Client: The target is globin from Candidula unifasciata.

Target sequence: MGCGGSKKPAQPKVYDPTPDPITGLTEKDREMIVDSWKIIGSRSAIKQNALEFFLMLFAAYPYVQNYFGIFKNKQLSELRTSPKMRVHAASVFYYINSYVENIEDTETFMGLAEKMAVAHIARGITVEEFEKVRIVYVKFLPTVLGNKCTPSLEAAWDKLLKTQNAVFIMLAEEGSSDGDGSGGAESGSG

Starting binder: MRKILIDLFFELAYTIRLIKLLEEQGSSGENEKKKKFLEGIREALKEFFEENGFDYEKYFKYVF

Predicted starting complex, target first:
């Protein structure tokens, strides 16, 4: 009595512990990321989740908002209802979606990370901004996933974003390695 | 040429990860042979980077 469970085939999945050559993600890491993205990046939720992420980012690191001329000096309450903020935020999460869609295609992932880096280096954005994005994204996960957000899931996403940032800094420093290290005065041009 | 150095950096990181994985699986004659082979590759990559003036160690914090 009370034995209502059906007898299924052996339940424990044996995961391949081999890390991906670029991201270092194991099979288990990739599965957790893909499964979490079904919630975070679902068609019905991706735009609102992206908006909430950017509001959290700007609240935690207000100076980051200054890189967006059309959003500079806007109140967060104003950005919450801004159609342009929603579109921009969504475009960023669609790019993250491309990482998830290609999480097992190492060469495509590398290419996507390189394109992201090149686009932002040209605008004077540094790895420090991307490191703050990484920190905030990991803190953002439980606000969407609740009890489904485990420390292992956080570590898997952190590893993915660290890899993106490794590509960024190596490209940025290789572009500046020709002895351009002493030129930068912070310009207060007004 | 710079792209080649970045690609080889990830090869170095991968090699180091594989060595650690073998260490986690425990000592066996087969694992020690594989580990010694990978250690040889690791040192060859480090030597190549040093000969080319690429400071690979400063990027380890982003992959480890």
């Amino acid at each position: 009595m009370g034995c209502g469970g059906s007898k299924k085939p052996a339940q424990p999945k044996v995961y391949d512990p081999t890390p991906d050559p670029i991201t270092g993600l194991t099979e288990k890491d990739r599965e957790m990321i893909v499964d979490s993205w079904k919630i975070i990046g679902s068609r019905s939720a991706i735009k609102q989740n992206a908006l909430e992420f950017f509001l959290m980012l700007f609240a935690a690191y207000p100076y980051v908002q200054n890189y967006f001329g059309i959003f500079k000096n806007k109140q967060l309450s104003e950005l919450r209802t801004s159609p342009k903020m929603r579109v921009h935020a969504a475009s960023v999460f669609y790019y993250i979606n491309s990482y998830v869609e290609n999480i097992e295609d190492t060469e495509t992932f590398m290419g996507l990370a390189e394109k992201m880096a090149v686009a932002h280096i040209a605008r004077g954005i540094t790895v420090e901004e991307f490191e703050k994005v990484r920190i905030v994204y990991v803190k953002f996960l439980p606000t969407v996933l609740g009890n489904k957000c485990t420390p292992s899931l956080e570590a898997a996403w952190d590893k993915l974003l660290k890899t993106q940032n490794a590509v960024f800094i190596m490209l940025a420093e290789e572009g500046s390695s020709d002895g351009d290290g002493s030129g930068g005065a912070e310009s207060g041009s007004g | 040429m710079r792209k080649i150095l970045i690609d080889l950096f990830f090869e170095l990181a991968y090699t180091i990860r594989l060595i650690k994985l073998l260490e986690e699986q425990g000592s066996s004659g087969e694992n020690e042979k594989k580990k010694k082979f990978l250690e040889g590759i690791r040192e060859a990559l480090k030597e190549f980077f040093e000969e080319n003036g690429f400071d690979y160690e400063k990027y380890f914090k982003y992959v480890f």

Consultant: Every structure and outcome here is a computed prediction, with no measurement behind it.

Client: What happens to binding in the R2→M/F10→Y/Y59→F variant? Binder R2 touches target E174, F10 sits among target I22, M110, T163, V167 and M170, and Y59 hydrogen-bonds to target E173.

Consultant: It is predicted to drop sharply, and no reliable bound pose emerges. Burying a hydroxyl at position 10 or losing one at 59 could be costly, but the effects are inseparable.

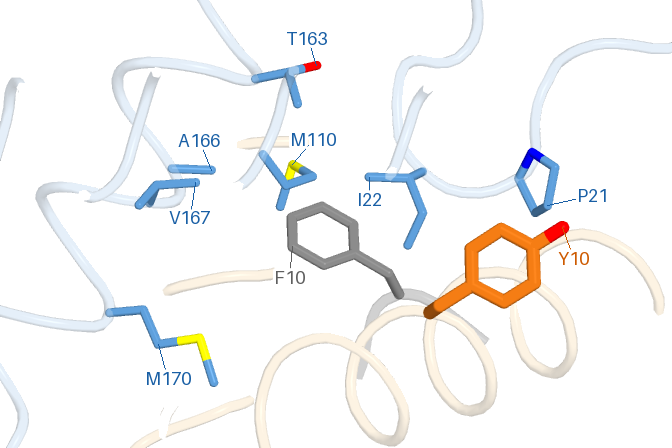
F10→Y near target I22, M110 and M170, with the old side chain gray, the new orange and target residues blue. Here and below, any dashes link polar atoms that lie close in one sampled model; the text goes by what most predictions agree on, which may be fewer bonds.

Client: Would I regret ordering F9→K/F10→L/L18→I? Both phenylalanines touch target M170, and L18 meets target P19.

Consultant: Probably; predicted binding gets much worse, with no trustworthy placement. Lysine brings charge to a greasy contact, and leucine may underfill the space F10 occupies.

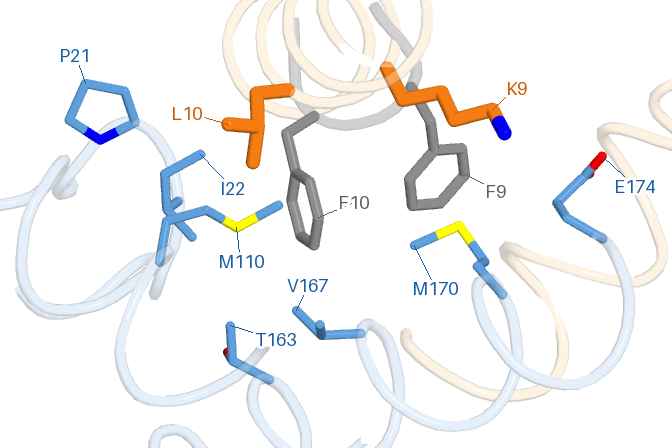
F10→L/F9→K overlaid on the earlier pose, near target M110, V167 and M170.

Client: Should we expect L21→I/Y59→F/V63→S to improve the binder? L21 touches target P17, Y59 lies against target I169, M170 and E173, and V63 grazes target A166.

Consultant: No, expect a steep decline and an uncertain pose. The missing Y59 hydroxyl is again a suspect, though the other replacements may contribute.

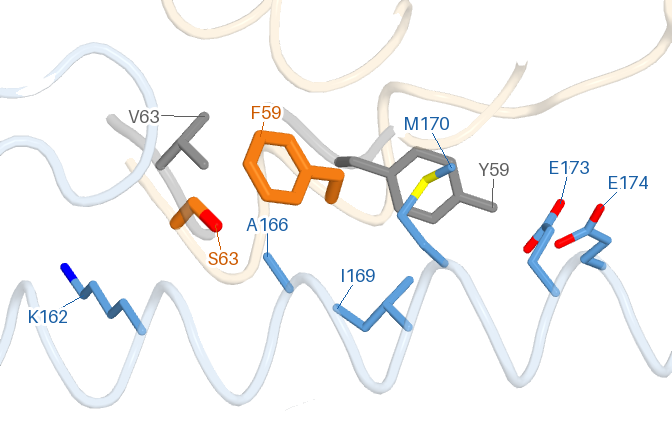
Y59→F/V63→S near target A166, I169 and E173.

Client: Does K3→Q/Y14→E/R17→E reduce the hold? K3 forms a salt bridge with target E114, Y14 covers target P19 and P21, and R17 meets target P19 and G24.

Consultant: Yes, the predicted hold is greatly reduced, with no convincing complex. Glutamine cannot keep the salt bridge, and the glutamates may be a poor match for a proline-rich target loop that already carries D20.

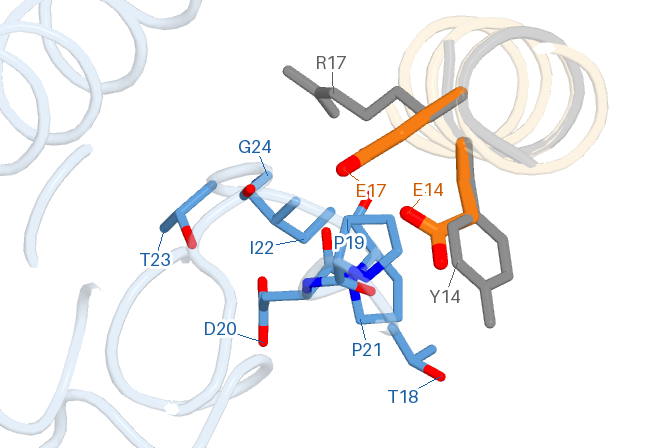
Y14→E/R17→E overlaid on the earlier pose, near target P19, D20 and P21.

Client: Does binding survive R17→Q alone, given that arginine's contact with target P19 and G24?

Consultant: No, it is predicted to weaken severely, and the pose is unresolved. This isolates R17, suggesting that its reach or positive charge matters beside the loop.

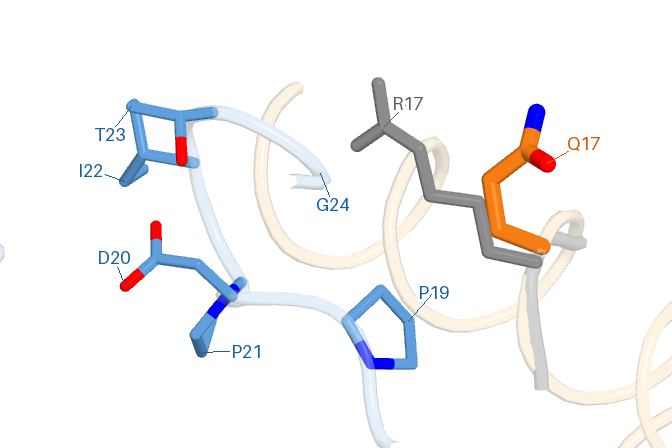
R17→Q overlaid on the earlier pose, near target P19 and G24.

Client: Is the L18→F variant predicted to bind better or worse than the working design? L18 rests on target P19.

Consultant: Far worse in the prediction, without a dependable pose. Both side chains are hydrophobic, so shape is the likely issue: the rigid ring may not fit where leucine does.

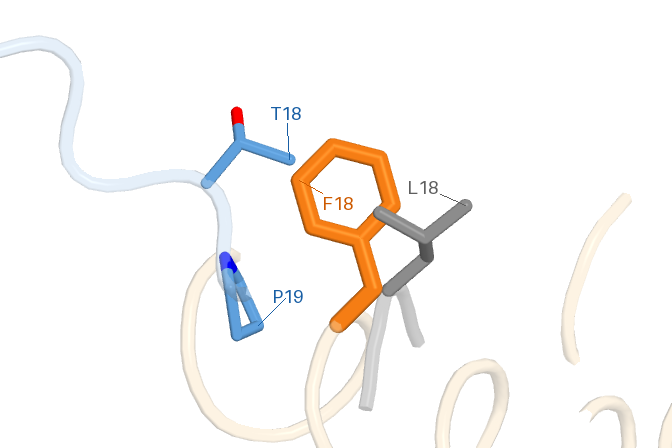
L18→F near target T18 and P19.

Client: What happens with D7→E/F10→M/K58→H? D7 is near the like-charged target E114, F10 fills the hydrophobic patch around target M110, and K58 pairs with target E173.

Consultant: Predicted binding falls a long way, and the placement is unclear. Glutamate keeps the possible repulsion, methionine gives up the ring, and mostly neutral histidine probably forfeits the salt bridge.

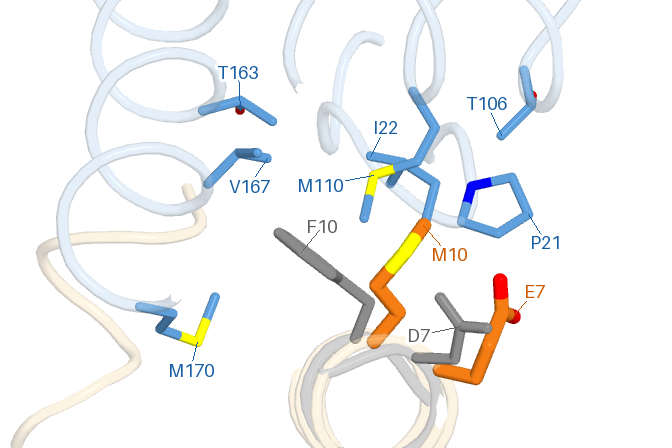
F10→M/D7→E overlaid on the earlier pose, near target I22, M110 and V167.

Client: Would I regret F9→L/F10→N/Y62→K? The phenylalanines share target M170, while Y62 spans target V127, E131, N165, A166 and I169.

Consultant: Probably; computed binding is far poorer, with no credible pose. Three aromatic rings disappear together, and polar asparagine seems ill suited to the nonpolar surroundings of position 10.

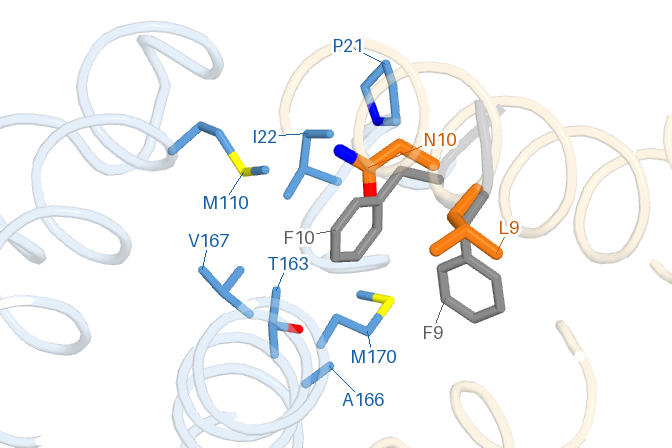
F10→N/F9→L overlaid on the earlier pose, near target M110, V167 and M170.

Client: Should we expect improvement from K3→T/I6→A/Y62→I? K3 pairs with target E114, I6 touches target M170 and L171, and Y62 covers the patch around target A166.

Consultant: No, expect a large decline and no settled binding mode. Each side chain shrinks, plausibly costing both packing and a charge pair.

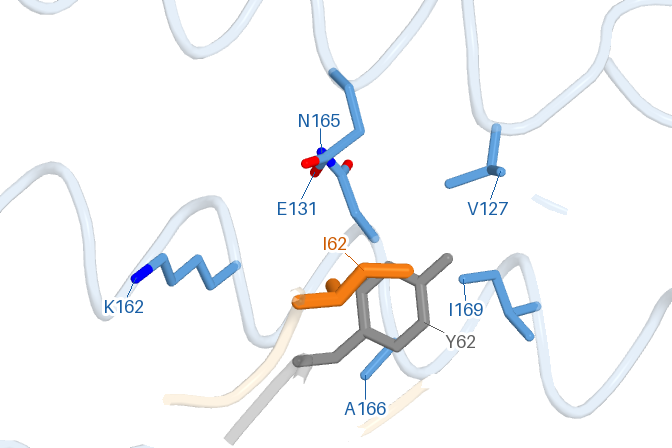
Y62→I near target V127, A166 and I169.

Client: Does F9→Q/Y59→H/Y62→L loosen the hold? F9 and Y59 touch target M170, and both tyrosines touch target I169.

Consultant: Yes, the modelled hold is much looser, and the binder has no reliable position. Less aromatic coverage of that target helix may explain it, though no single replacement can be blamed.

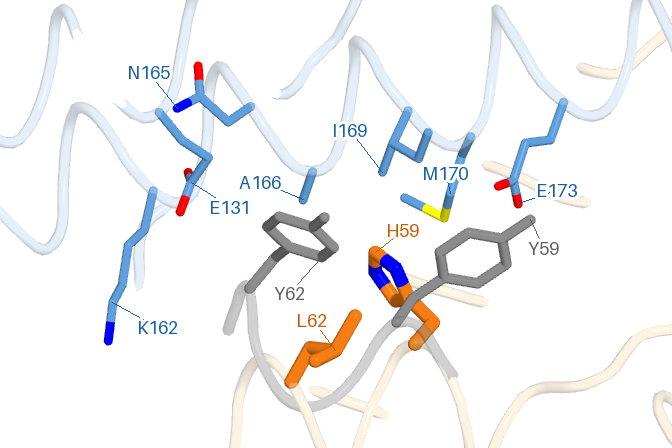
Y62→L/Y59→H overlaid on the earlier pose, near target I169, M170 and E173.

Client: Does binding survive Y14→V/L21→V/Y59→F intact? Y14 and L21 touch the target's loop prolines, and Y59 hydrogen-bonds to target E173.

Consultant: No, predicted binding weakens greatly, leaving the pose in doubt. The short valines may fail to reach the loop. Y59→F recurs in these losses, but never alone.

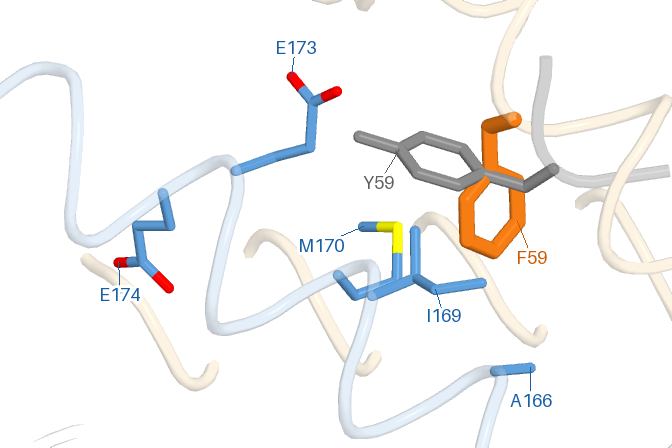
Y59→F near target I169, M170 and E173.

Client: Is the Y14→H variant expected to bind better or worse than the working design? The tyrosine lies on target P19 and P21.

Consultant: Better in the prediction, so it becomes the working design. H14 touches the same prolines, so the contacts don't explain the gain. A smaller flat ring may simply fit them more comfortably.

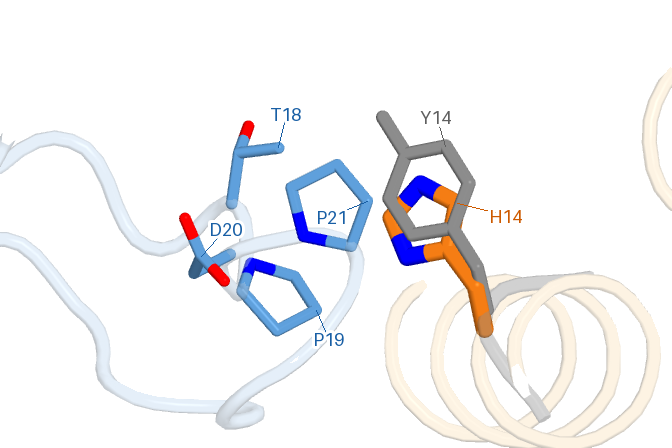
Y14→H near target P19 and P21.

Client: What happens with R2→L/K3→R/E43→D? R2 now hydrogen-bonds to the backbone of target E174 and pairs with target D178. K3 pairs with target E114, and E43 has no lasting target contact.

Consultant: Predicted binding goes down, so the working design stays. L2 touches target L171 and E174, while R3 keeps the salt bridge and, like I6, reaches target M110. However, the polar contacts of R2 vanish, as does Y59's hydrogen bond to target E173, and those losses may outweigh the added packing.

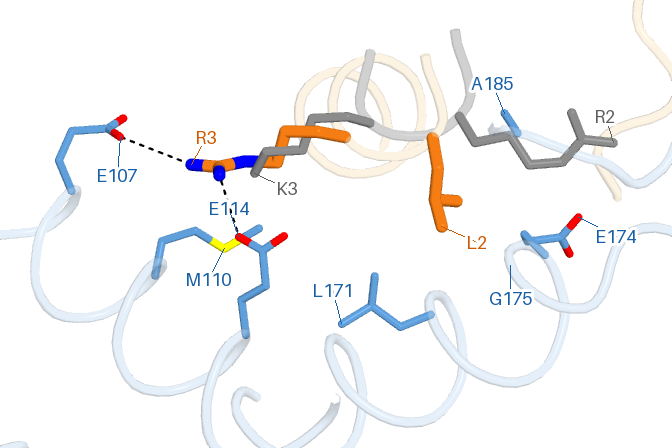
R2→L/K3→R near target M110, E114, L171 and E174.

Client: Would I regret I6→R? The isoleucine sits against target M170 and L171.

Consultant: Not really; predicted binding is about the same, and I6 stays. R6 keeps that packing and adds salt bridges to target E114 and E174, but F10 loses contact with target T163 and M170. The gains and losses may cancel.

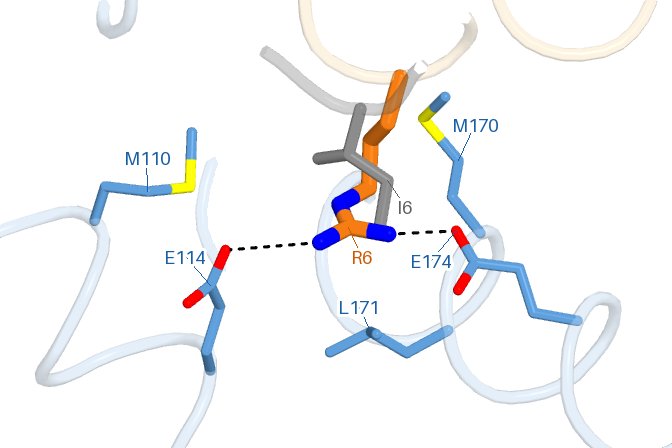
I6→R near target E114, M170, L171 and E174.

Client: Should we expect improvement from K3→R/D7→M/I41→V? K3 pairs with target E114, D7 only brushes target M110, and I41 makes no stable target contact.

Consultant: Yes, improvement is expected, and all three carry forward. R3 both packs against and pairs with target E114, M7 settles on target M110, and F10 gains target A166. Trading an acid for a hydrophobic side chain there plausibly helps, although D7→M isn't isolated.

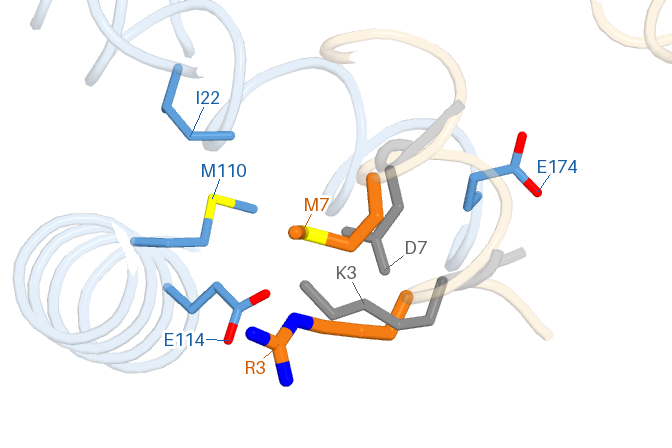
K3→R/D7→M near target I22, M110 and E114.

Client: Does H14→M reduce the hold? H14 rests on target P19 and P21.

Consultant: Yes, the predicted hold is greatly reduced, so H14 stays. Methionine still touches both prolines, but binder L18 loses target P19. A flat ring, whether histidine or tyrosine, may support this contact better than a flexible chain.

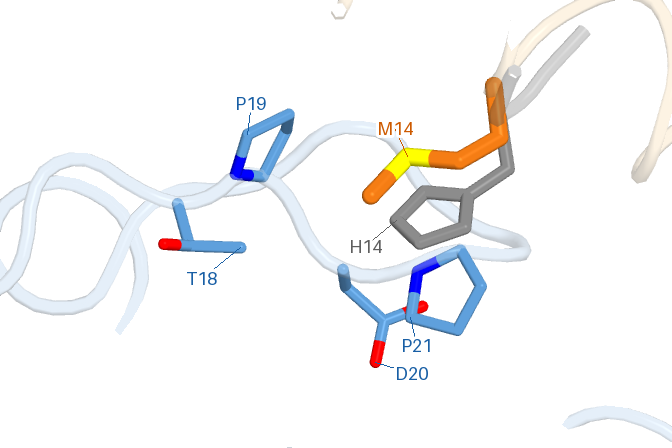
H14→M near target P19 and P21.

Client: Does binding survive L8→A/A13→V/F49→L intact? None of these binder residues touches the target consistently.

Consultant: Yes, and it is predicted to improve, giving a new working design. The new side chains make no steady target contact either. Yet binder F54 gains target M170 and Y59 gains target E174, while F10 loses target A166. Repacking within the binder may adjust how its helices meet the target.

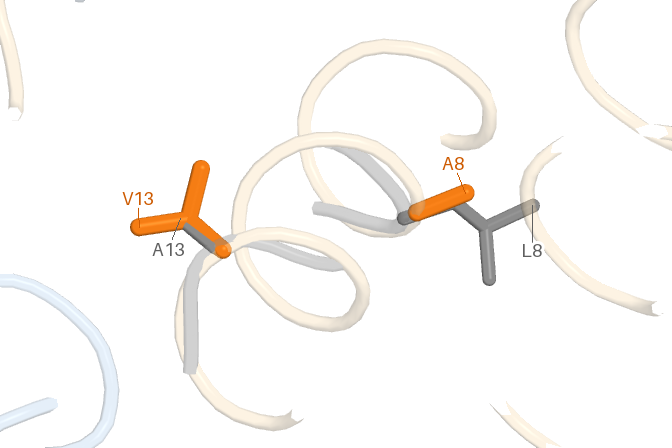
L8→A/A13→V, with no target residue close enough to draw.

Client: Is R2→I/K20→E/E47→K predicted to bind better or worse than the working design? R2 touches target E174 and G175 and hydrogen-bonds to the E174 backbone; the other two have no persistent target contact.

Consultant: Neither; it is predicted to be about the same and isn't kept. I2 retains only the packing on target E174, and E20 and K47 remain without steady contact. The backbone hydrogen bond therefore seems dispensable in this setting.

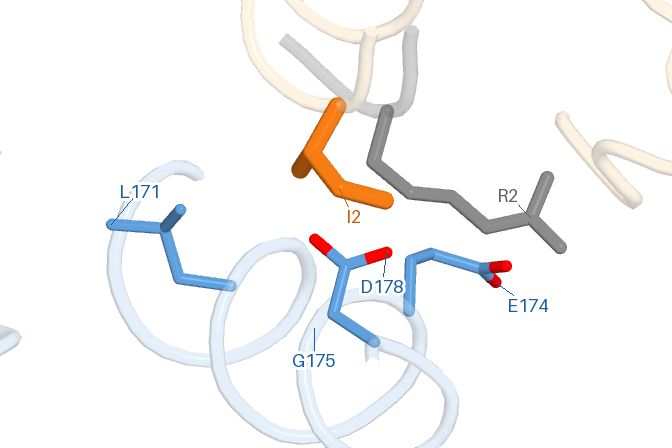
R2→I near target L171, E174 and G175.

Client: Which design is best overall?

Consultant: The one carrying K3→R/D7→M/L8→A/A13→V/Y14→H/I41→V/F49→L. Its predicted binding is far better than the starting binder's, and its interface is modelled with confidence.

Final binder: MRRILIMAFFELVHTIRLIKLLEEQGSSGENEKKKKFLEGVREALKEFLEENGFDYEKYFKYVF

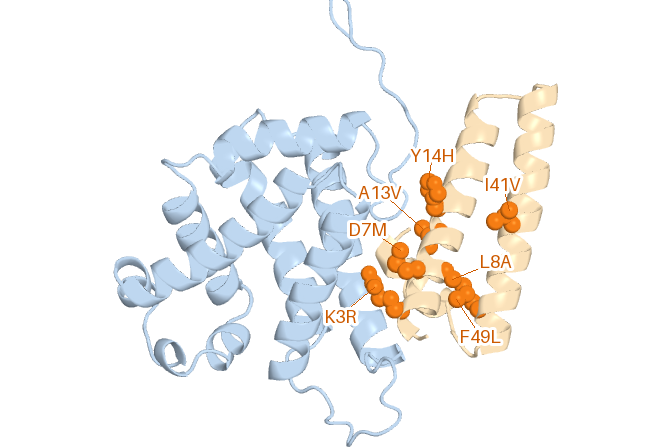
The final complex, with the target pale blue, the binder pale orange and side chains that differ from the start as orange spheres.

Client: What does this target want from a binder?

Consultant: The predictions favor a hydrophobic center, with binder F10 against target I22, M110, T163, V167 and M170, flanked by I6, M7, F9 and F54. Binder Y59 and Y62 add aromatic coverage around target I169, with Y59 hydrogen-bonding to target E173 and E174. Variants replacing F10 or either of these tyrosines all fare badly, though always alongside other replacements.

At the acidic rim the predictions favor positive partners: binder R3 for target E114 and K58 for target E173. Position 2 appears more tolerant, and extra salt bridges from position 6 bring no net gain.

The clearest preferences concern the target's proline-rich loop: a compact ring at binder position 14, arginine at 17 and leucine at 18, with L21 reaching target P17. The predictions argue against methionine at 14, glutamine at 17 and phenylalanine at 18, and less directly against polar or smaller side chains in the center. Positions away from the interface also deserve attention, since they can apparently change how the contacting residues sit.